Biochemist: The target is a PITH domain-containing protein, with this sequence: MPHGHSHGGGCEHEALGIENELEIGIHYSLYEKIDMNNVECLNEELEGSGKTVFKPYNERLNHDKYVKSDADEELLFNIPFTGNVKLKGIIIIGADDETHPKKMRLFKNRPKMTFDDTSASADQEFSLEKDANGVFEYSTKVVTFANVHHLSLHIPTNYGGESTTVYYIGLKGEFSEAHHHGVTICTYEARPNVSDHKNNLFDSVNHQIQ

The starting minibinder is: SEYWIRLYRRRLEELRPIVRYLKARLNAARAAGDERAAAYYEGAYRRAKNEFYRVKRMLFQALRQ

Predicted complex (target, then binder):
Amino acid sequence: MPHGHSHGGGCEHEALGIENELEIGIHYSLYEKIDMNNVECLNEELEGSGKTVFKPYNERLNHDKYVKSDADEELLFNIPFTGNVKLKGIIIIGADDETHPKKMRLFKNRPKMTFDDTSASADQEFSLEKDANGVFEYSTKVVTFANVHHLSLHIPTNYGGESTTVYYIGLKGEFSEAHHHGVTICTYEARPNVSDHKNNLFDSVNHQIQ
Amino acid sequence: SEYWIRLYRRRLEELRPIVRYLKARLNAARAAGDERAAAYYEGAYRRAKNEFYRVKRMLFQALRQ
Repeated sequence: MPHGHSHGGGCEHEALGIENELEIGIHYSLYEKIDMNNVECLNEELEGSGKTVFKPYNERLNHDKYVKSDADEELLFNIPFTGNVKLKGIIIIGADDETHPKKMRLFKNRPKMTFDDTSASADQEFSLEKDANGVFEYSTKVVTFANVHHLSLHIPTNYGGESTTVYYIGLKGEFSEAHHHGVTICTYEARPNVSDHKNNLFDSVNHQIQ
Repeated sequence: SEYWIRLYRRRLEELRPIVRYLKARLNAARAAGDERAAAYYEGAYRRAKNEFYRVKRMLFQALRQ
């Protein structure tokens, strides 16, 4: 608890902060369900640094685990889960300067995206506040993100820095085991490879619910 | 494998300043209101970025094997 938390009553906020931190940490547990060996962070400066930001909530202020973008300000995370996720919320912690992400675009169930693929309409977009402490939660559209096995998280821009710094990406939601049997995908209206009926196909209808 | 890793790392070191230079030229063209130069540099910048990311992916794959 930082000294000088002065929301009109420092002692009360310190106690609530400790209890709220534990409760928030319980809800921000999806990092445990990421298939870490297959996480990809395009444009990361240091190899493997992008996956280190998916860590426990109580490590969110650990600045030794971070990612910095390499060639420019863009970052793209390809985040496979070990099962099915109902994604409910995201926390993004960056630096309190111009390197903080400014926008976040989410794509569900599109593995191995490249930056060229991000020209597609995102399933949801957010304007990000500067948040060095993880006090802002960005709520995802419930219906849109009810069945996620892969999340692509695109950071196209920052607050004017030549590079982007991210310390923490928190993912809140529910997890269930992957379904390997009995999946029959009707491809009636889409034109994918119809010889493979085991694909888990979700409509990418962009529900821009405010 | 060590040969390819070294080759990919060298290529990234060549590409990184190119990407940064093209981004700076694109930003300058936009600030000057030079739409023709901005369109040119946007294309060059995107192509250089795509090559940079492709090489990074190949390096990452080579490091796994």

Structural biologist: All the structures and changes in binding here are predictions, not measurements.

Biochemist: The first round is N27K/M58L, with an edit in each of the binder's helices. What happens?

Structural biologist: The pair is predicted to boost binding, and this variant becomes the incumbent, the design on which further edits are made. Neither position holds a lasting contact with the target before or after, so the interface does not explain the gain.

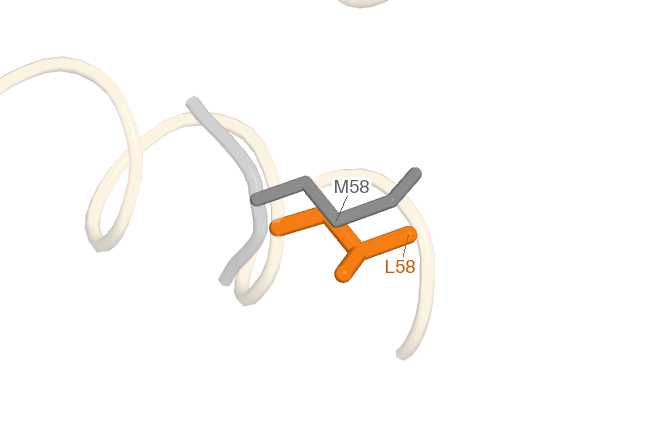
Binder edit M58L, with the old side chain gray and the new one orange; target residues, blue in close-ups, are too distant to appear here. These views use one predicted model apiece and draw its polar contacts as dashes; the discussion ignores those that don't recur across predictions.

Biochemist: What about F52Y/R57L/F60E, all in helix 2?

Structural biologist: They are predicted to diminish binding, so the incumbent stays. Binder F52 rests against target D70 and A71, R57 forms a salt bridge with target E40, and F60 lies against target E47. The variant cannot be placed reliably. A glutamate facing E47 could be repelled, but no edit is tested alone.

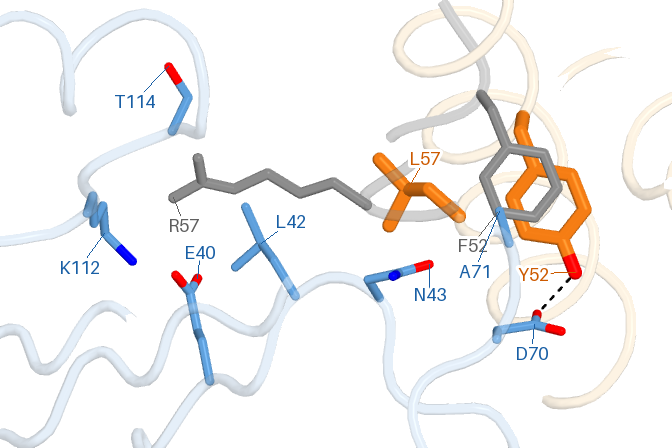
Binder edits F52Y and R57L, with target residues including E40, D70 and A71.

Biochemist: And R20L in helix 1 with Y45W in helix 2?

Structural biologist: R20L/Y45W is predicted to diminish binding and is dropped. Binder R20 donates a hydrogen bond to the backbone of target D70, whereas leucine just leans on neighbouring A71. Binder Y45 hydrogen-bonds to target D72, whereas tryptophan only grazes D72 and E74. Both edits give up polar bonds to an acidic loop, which probably accounts for the loss.

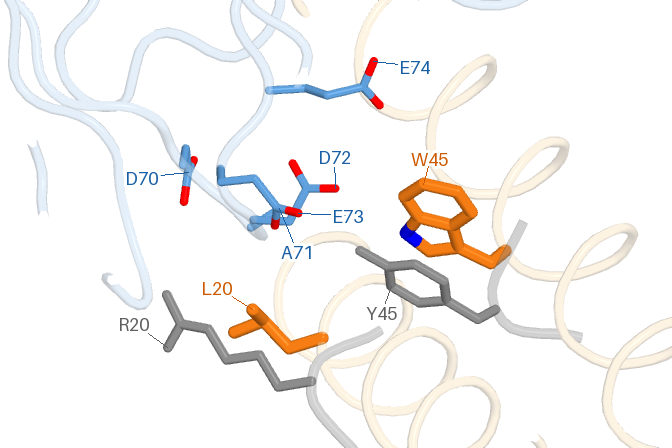
Binder edits R20L and Y45W beside the target loop from D70 to E74.

Biochemist: How does R57N/L63Y/R64S fare, toward the end of helix 2?

Structural biologist: It is predicted to diminish binding, and the incumbent holds. Beforehand, binder R57 pairs with target E40, L63 brushes target E47, and R64 has no regular partner. Removing arginines may weaken attraction to this acidic surface, but the variant's placement is too uncertain to say.

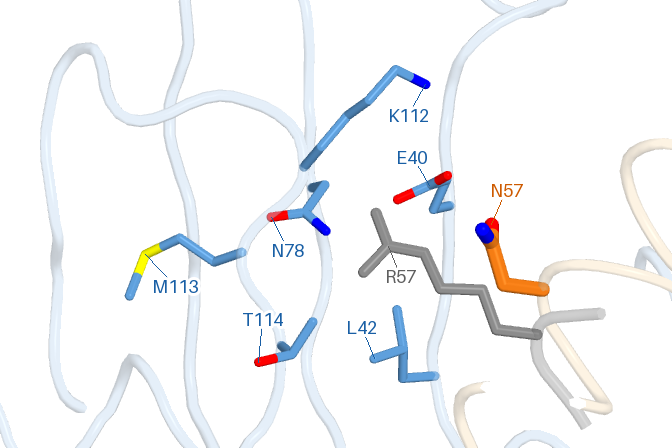
Binder edit R57N, with target residues including E40 and L42.

Biochemist: Next is R46L/K49Y/Y53I, in the middle of helix 2.

Structural biologist: That is predicted to boost binding greatly, and all three edits carry forward. Binder K49 forms salt bridges with target D72 and E74; tyrosine instead hydrogen-bonds to N43 and D72 and sits against A71, D72 and F115. At binder position 53, isoleucine gives up hydrogen bonds to target D72 and E74, keeps contact with N43 and F115, and adds L42. Position 46 has no stable partner either way.

The binder also shifts, its R9 and R20 gaining salt bridges to target E47 and D70 as its F60 leaves E47. Covering the target's hydrophobic L42 and F115 more fully may drive the gain, though the credit belongs to the set.

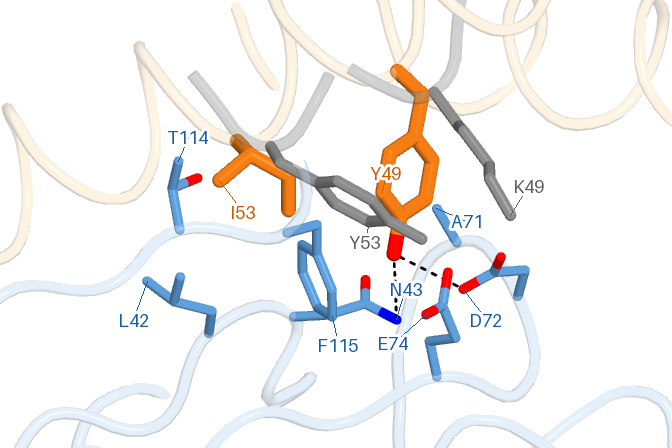
Binder edits K49Y and Y53I, with target residues including L42, N43, D72 and F115.

Biochemist: What does K27S/Y49L/R64K do, across both helices?

Structural biologist: It is predicted to diminish binding sharply and is set aside. Leucine retains none of binder Y49's contacts, lysine loses R64's hydrogen bond to target N38, and position 27 stays unengaged. The binder adopts a different pose. Perhaps a short, branched leucine cannot span the space between target A71 and F115.

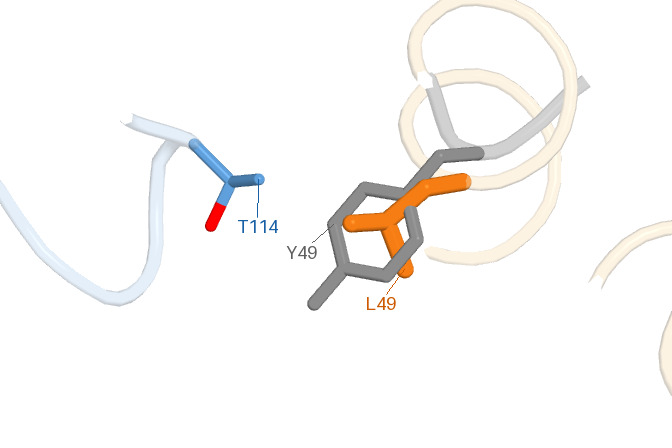
Binder edit Y49L near target T114, with the old binder laid onto the new pose.

Biochemist: And Y49M/F60W, both in helix 2?

Structural biologist: This pair is predicted to boost binding greatly, giving a new incumbent. Binder M49 lacks tyrosine's hydrogen bonds but still nestles against target N43, A71 and F115. Binder F60 lies by target V39 and E40, while W60 settles against E44 and E47. As the pose shifts, binder R20 trades its salt bridge with target D70 for one with E162 and engages A71, and binder R9 loses target E47. Flexible methionine and a broader ring plausibly fit better, but their contributions cannot be separated.

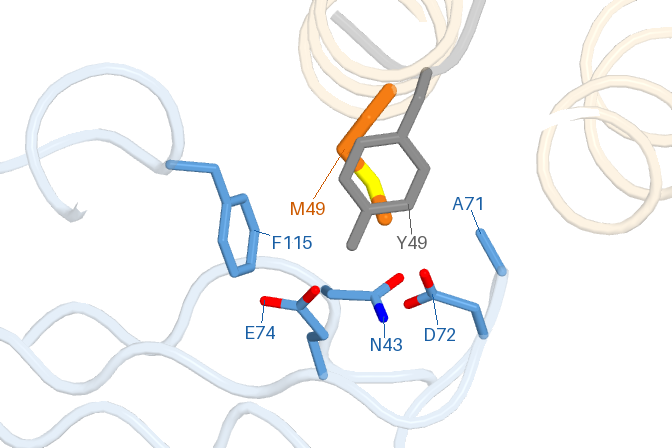
Binder edit Y49M among target N43, A71, D72, E74 and F115.

Biochemist: Over in helix 1, what comes of E13L/R16E?

Structural biologist: The edits are predicted to diminish binding severely and are not kept. Binder E13 has no consistent partner, but R16 forms a salt bridge with target D70. No trustworthy pose emerges for the variant, so repulsion between the new glutamate and D70 is only an inference.

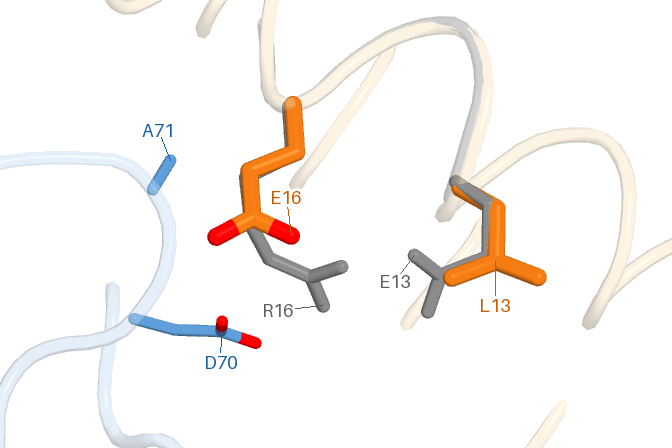
Binder edits R16E and E13L with target D70 and A71, the variant laid onto the incumbent's pose.

Biochemist: What about R16T/R57T, replacing an arginine in each helix?

Structural biologist: Predicted binding is about the same, and the incumbent remains. The salt bridges to target D70 and E40 disappear: binder T16 only skims target A71, and T57 is unengaged. Contacts from binder R20 and K56 thin out too. Those bridges therefore seem dispensable, suggesting that the previous round's loss involves more than removing R16.

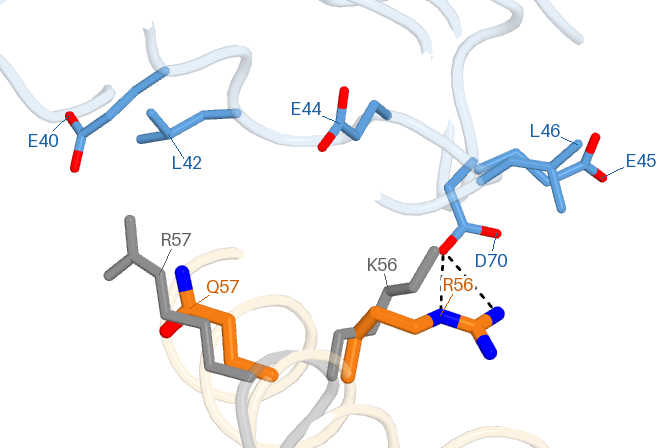
Binder edit R16T beside target D70 and A71.

Biochemist: How do the helix 2 neighbours K56R/R57Q do?

Structural biologist: They are predicted to diminish binding, so neither stays. Binder K56 pairs with target D70 and hydrogen-bonds to the backbone of E44 and E45; arginine keeps only the salt bridge. Binder Q57 loses target E40, and binder V19 and R20 loosen against target A71. Since the E40 bridge looks expendable, the likelier cause is that arginine's broad tip fits poorly where lysine's compact one sits.

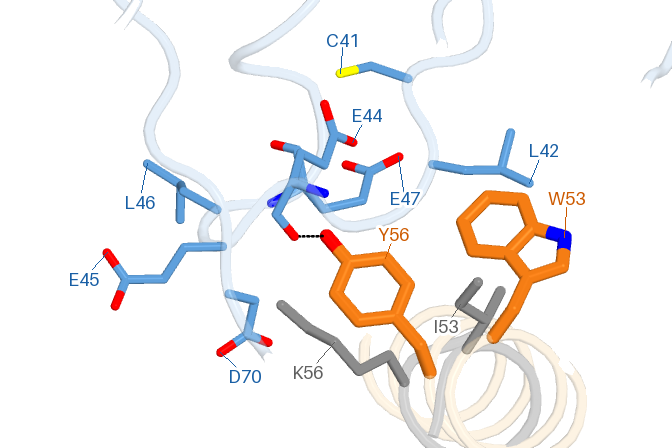
Binder edits K56R and R57Q, with target residues including E40, E44, E45 and D70.

Biochemist: And I53W/K56Y, putting aromatic rings on that helix?

Structural biologist: That round is predicted to diminish binding greatly and is discarded. Binder I53 touches target L42 and F115, but tryptophan reaches only L42. Binder Y56 bonds to the backbone of target E44 and E47, yet cannot replace lysine's salt bridge to D70. Binder M49 and W60 also lose contact with target A71 and E44, respectively. The added bulk may disturb the fit along the helix.

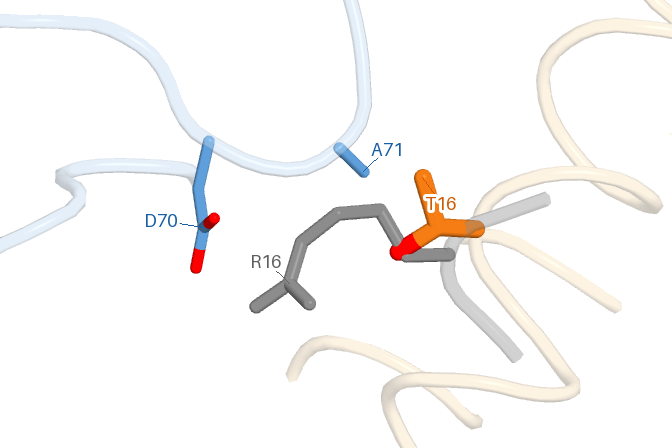
Binder edits K56Y and I53W, with target residues including L42, E44, E47 and D70.

Biochemist: What happens with K27I/I53M, one in each helix?

Structural biologist: Binding is predicted to stay roughly level, leaving the incumbent in place. Methionine covers target L42 and F115 as isoleucine does, so it appears to be an adequate substitute. Binder K27, which in the incumbent pairs with target E73, loses that bridge on becoming isoleucine. Binder K56 and R57 also let go of target E44 and E40, with little net effect.

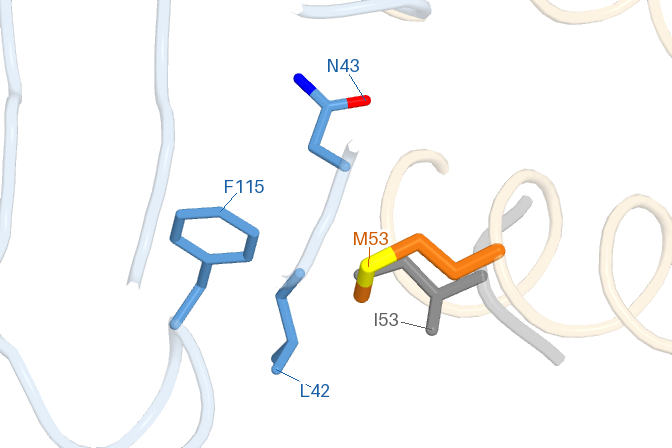
Binder edit I53M beside target L42, N43 and F115.

Biochemist: Next comes R16E/V19I/K27D, all along helix 1.

Structural biologist: Together they are predicted to diminish binding steeply, and the incumbent stands. Binder R16 and K27 pair with target D70 and E73, while V19 touches A71 between them. The variant has no dependable placement. Because uncharged replacements at 16 and 27 are tolerated, placing acids opposite an acidic loop is the likely problem, though V19I may contribute.

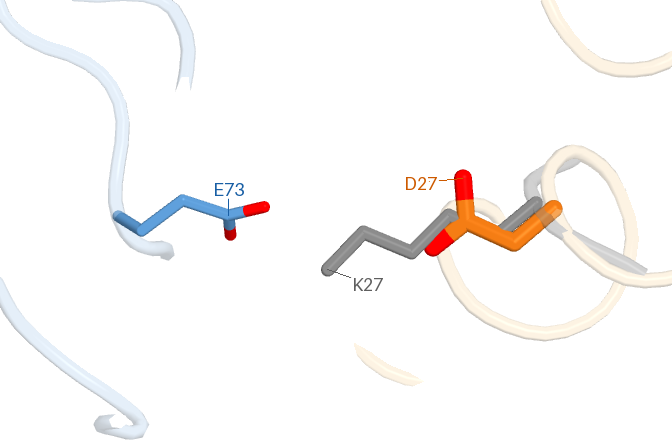
Binder edit K27D near target E73, the variant laid onto the incumbent's pose.

Biochemist: What about Y45L/N50R in helix 2?

Structural biologist: It is predicted to diminish binding greatly and is not carried forward. Binder Y45 lies against target D72 and hydrogen-bonds to it; leucine does neither. Binder R50 turns asparagine's hydrogen bond with target D116 into a salt bridge, but binder L46 loses its contact with that aspartate. The new charge pair apparently cannot offset the lost fit.

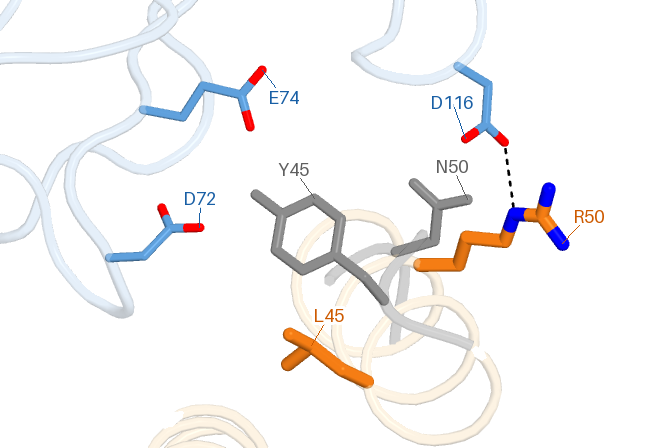
Binder edits Y45L and N50R with target D72, E74 and D116.

Biochemist: And K27R/R57A/W60E, spanning both helices?

Structural biologist: This set is predicted to diminish binding sharply, so it is dropped. Alanine removes the bridge to target E40. Where binder W60 lies against target E44 and E47, glutamate ends up near the like charge of target E73. Binder position 27 switches from target E73 to E45, implying a rearranged complex. Exchanging a broad ring for an acid probably suits this surface badly.

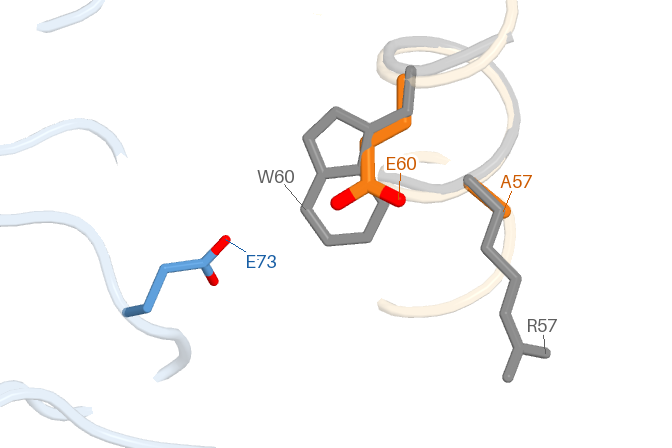
Binder edits W60E and R57A with target E73, the old binder laid onto the new pose.

Biochemist: How does R20W/K27M in helix 1 compare?

Structural biologist: It is predicted to diminish binding heavily, and the incumbent is retained. Binder R20 hydrogen-bonds to the backbone of target D70 and A71 and pairs with E162, a network tryptophan is unlikely to reproduce. The variant's pose is unresolved. Methionine cannot bridge to target E73 either, but that loss is tolerated with isoleucine, so suspicion falls on R20W.

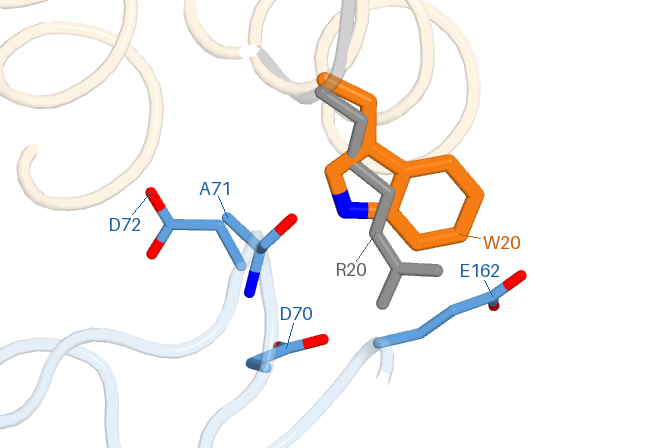
Binder edit R20W with target D70, A71, D72 and E162, the variant laid onto the incumbent's pose.

Biochemist: What follows from K27D/M49K/K56R?

Structural biologist: These edits are predicted to diminish binding greatly, and none is kept. Binder D27 loses target E73. Lysine at 49 leaves methionine's site among target N43, A71 and F115 for D72. Binder R56 merely brushes target N43 and D70, without lysine's backbone bonds or salt bridge. The pose shifts and binder R20 loses target E162, so several causes are plausible.

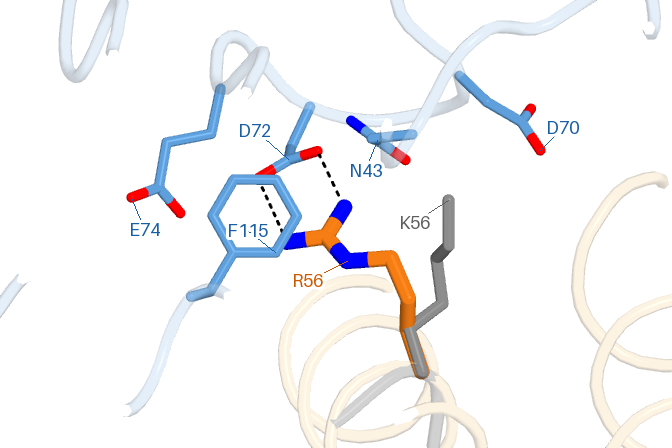
Binder edit K56R with target residues including N43 and D70, the old binder laid onto the new pose.

Biochemist: And K23R in helix 1 with L46P in helix 2?

Structural biologist: K23R/L46P leaves predicted binding essentially unchanged, so the incumbent stays. Binder K23 forms salt bridges with target D72, E73 and E74; arginine keeps those to E73 and E74 and bonds to the backbone of P156. Proline touches target F115 and D116 as leucine does, although it generally strains helices. Binder R20 loses target E162 while other contacts form, so gains and losses may cancel.

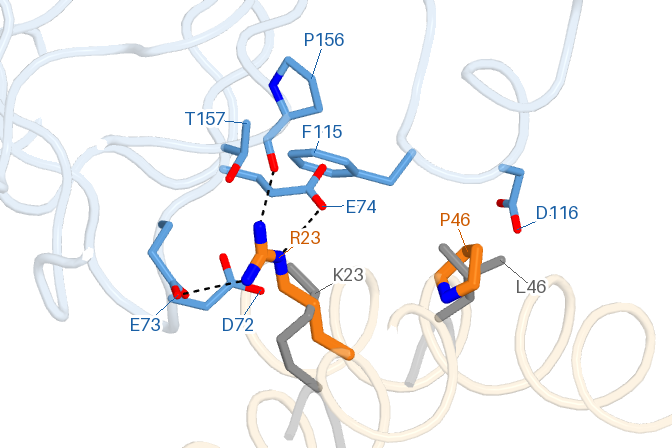
Binder edits K23R and L46P, with target residues including E73, E74, F115, D116 and P156.

Biochemist: Which design comes out best overall?

Structural biologist: The one carrying N27K/R46L/K49M/Y53I/M58L/F60W, which together are predicted to boost binding greatly over the start: SEYWIRLYRRRLEELRPIVRYLKARLKAARAAGDERAAAYYEGAYLRAMNEFIRVKRLLWQALRQ

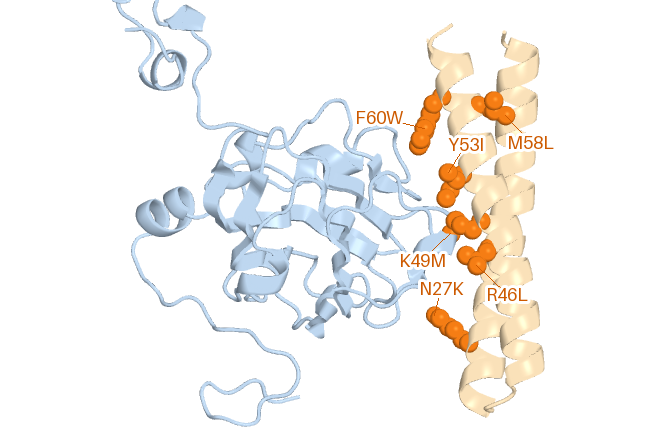
The final complex, with the target pale blue, the binder pale orange and side chains that differ from the start as orange spheres.

Biochemist: So what does this target want from a binder?

Structural biologist: The predictions favor a hydrophobic centre bordered by positive and hydrogen-bonding side chains. On helix 2, methionine at 49 and isoleucine or methionine at 53 cover the target's L42, A71 and F115 patch, supported by binder L46 and F52. Tryptophan at 60 lies against target E44 and E47.

Around that centre, they favor arginine at 20 for the backbone of target D70 and A71, tyrosine at 45 for target D72, and lysine at 56 to link target D70 with the E44 loop. Either lysine or arginine serves at 23. The salt bridges from binder 16, 27 and 57 appear optional.

They disfavor acids at 16, 27 and 60, leucine or lysine at 49, arginine at 56, and large rings at 53 and 56 together. Since the edits come in groups, each preference remains an inference.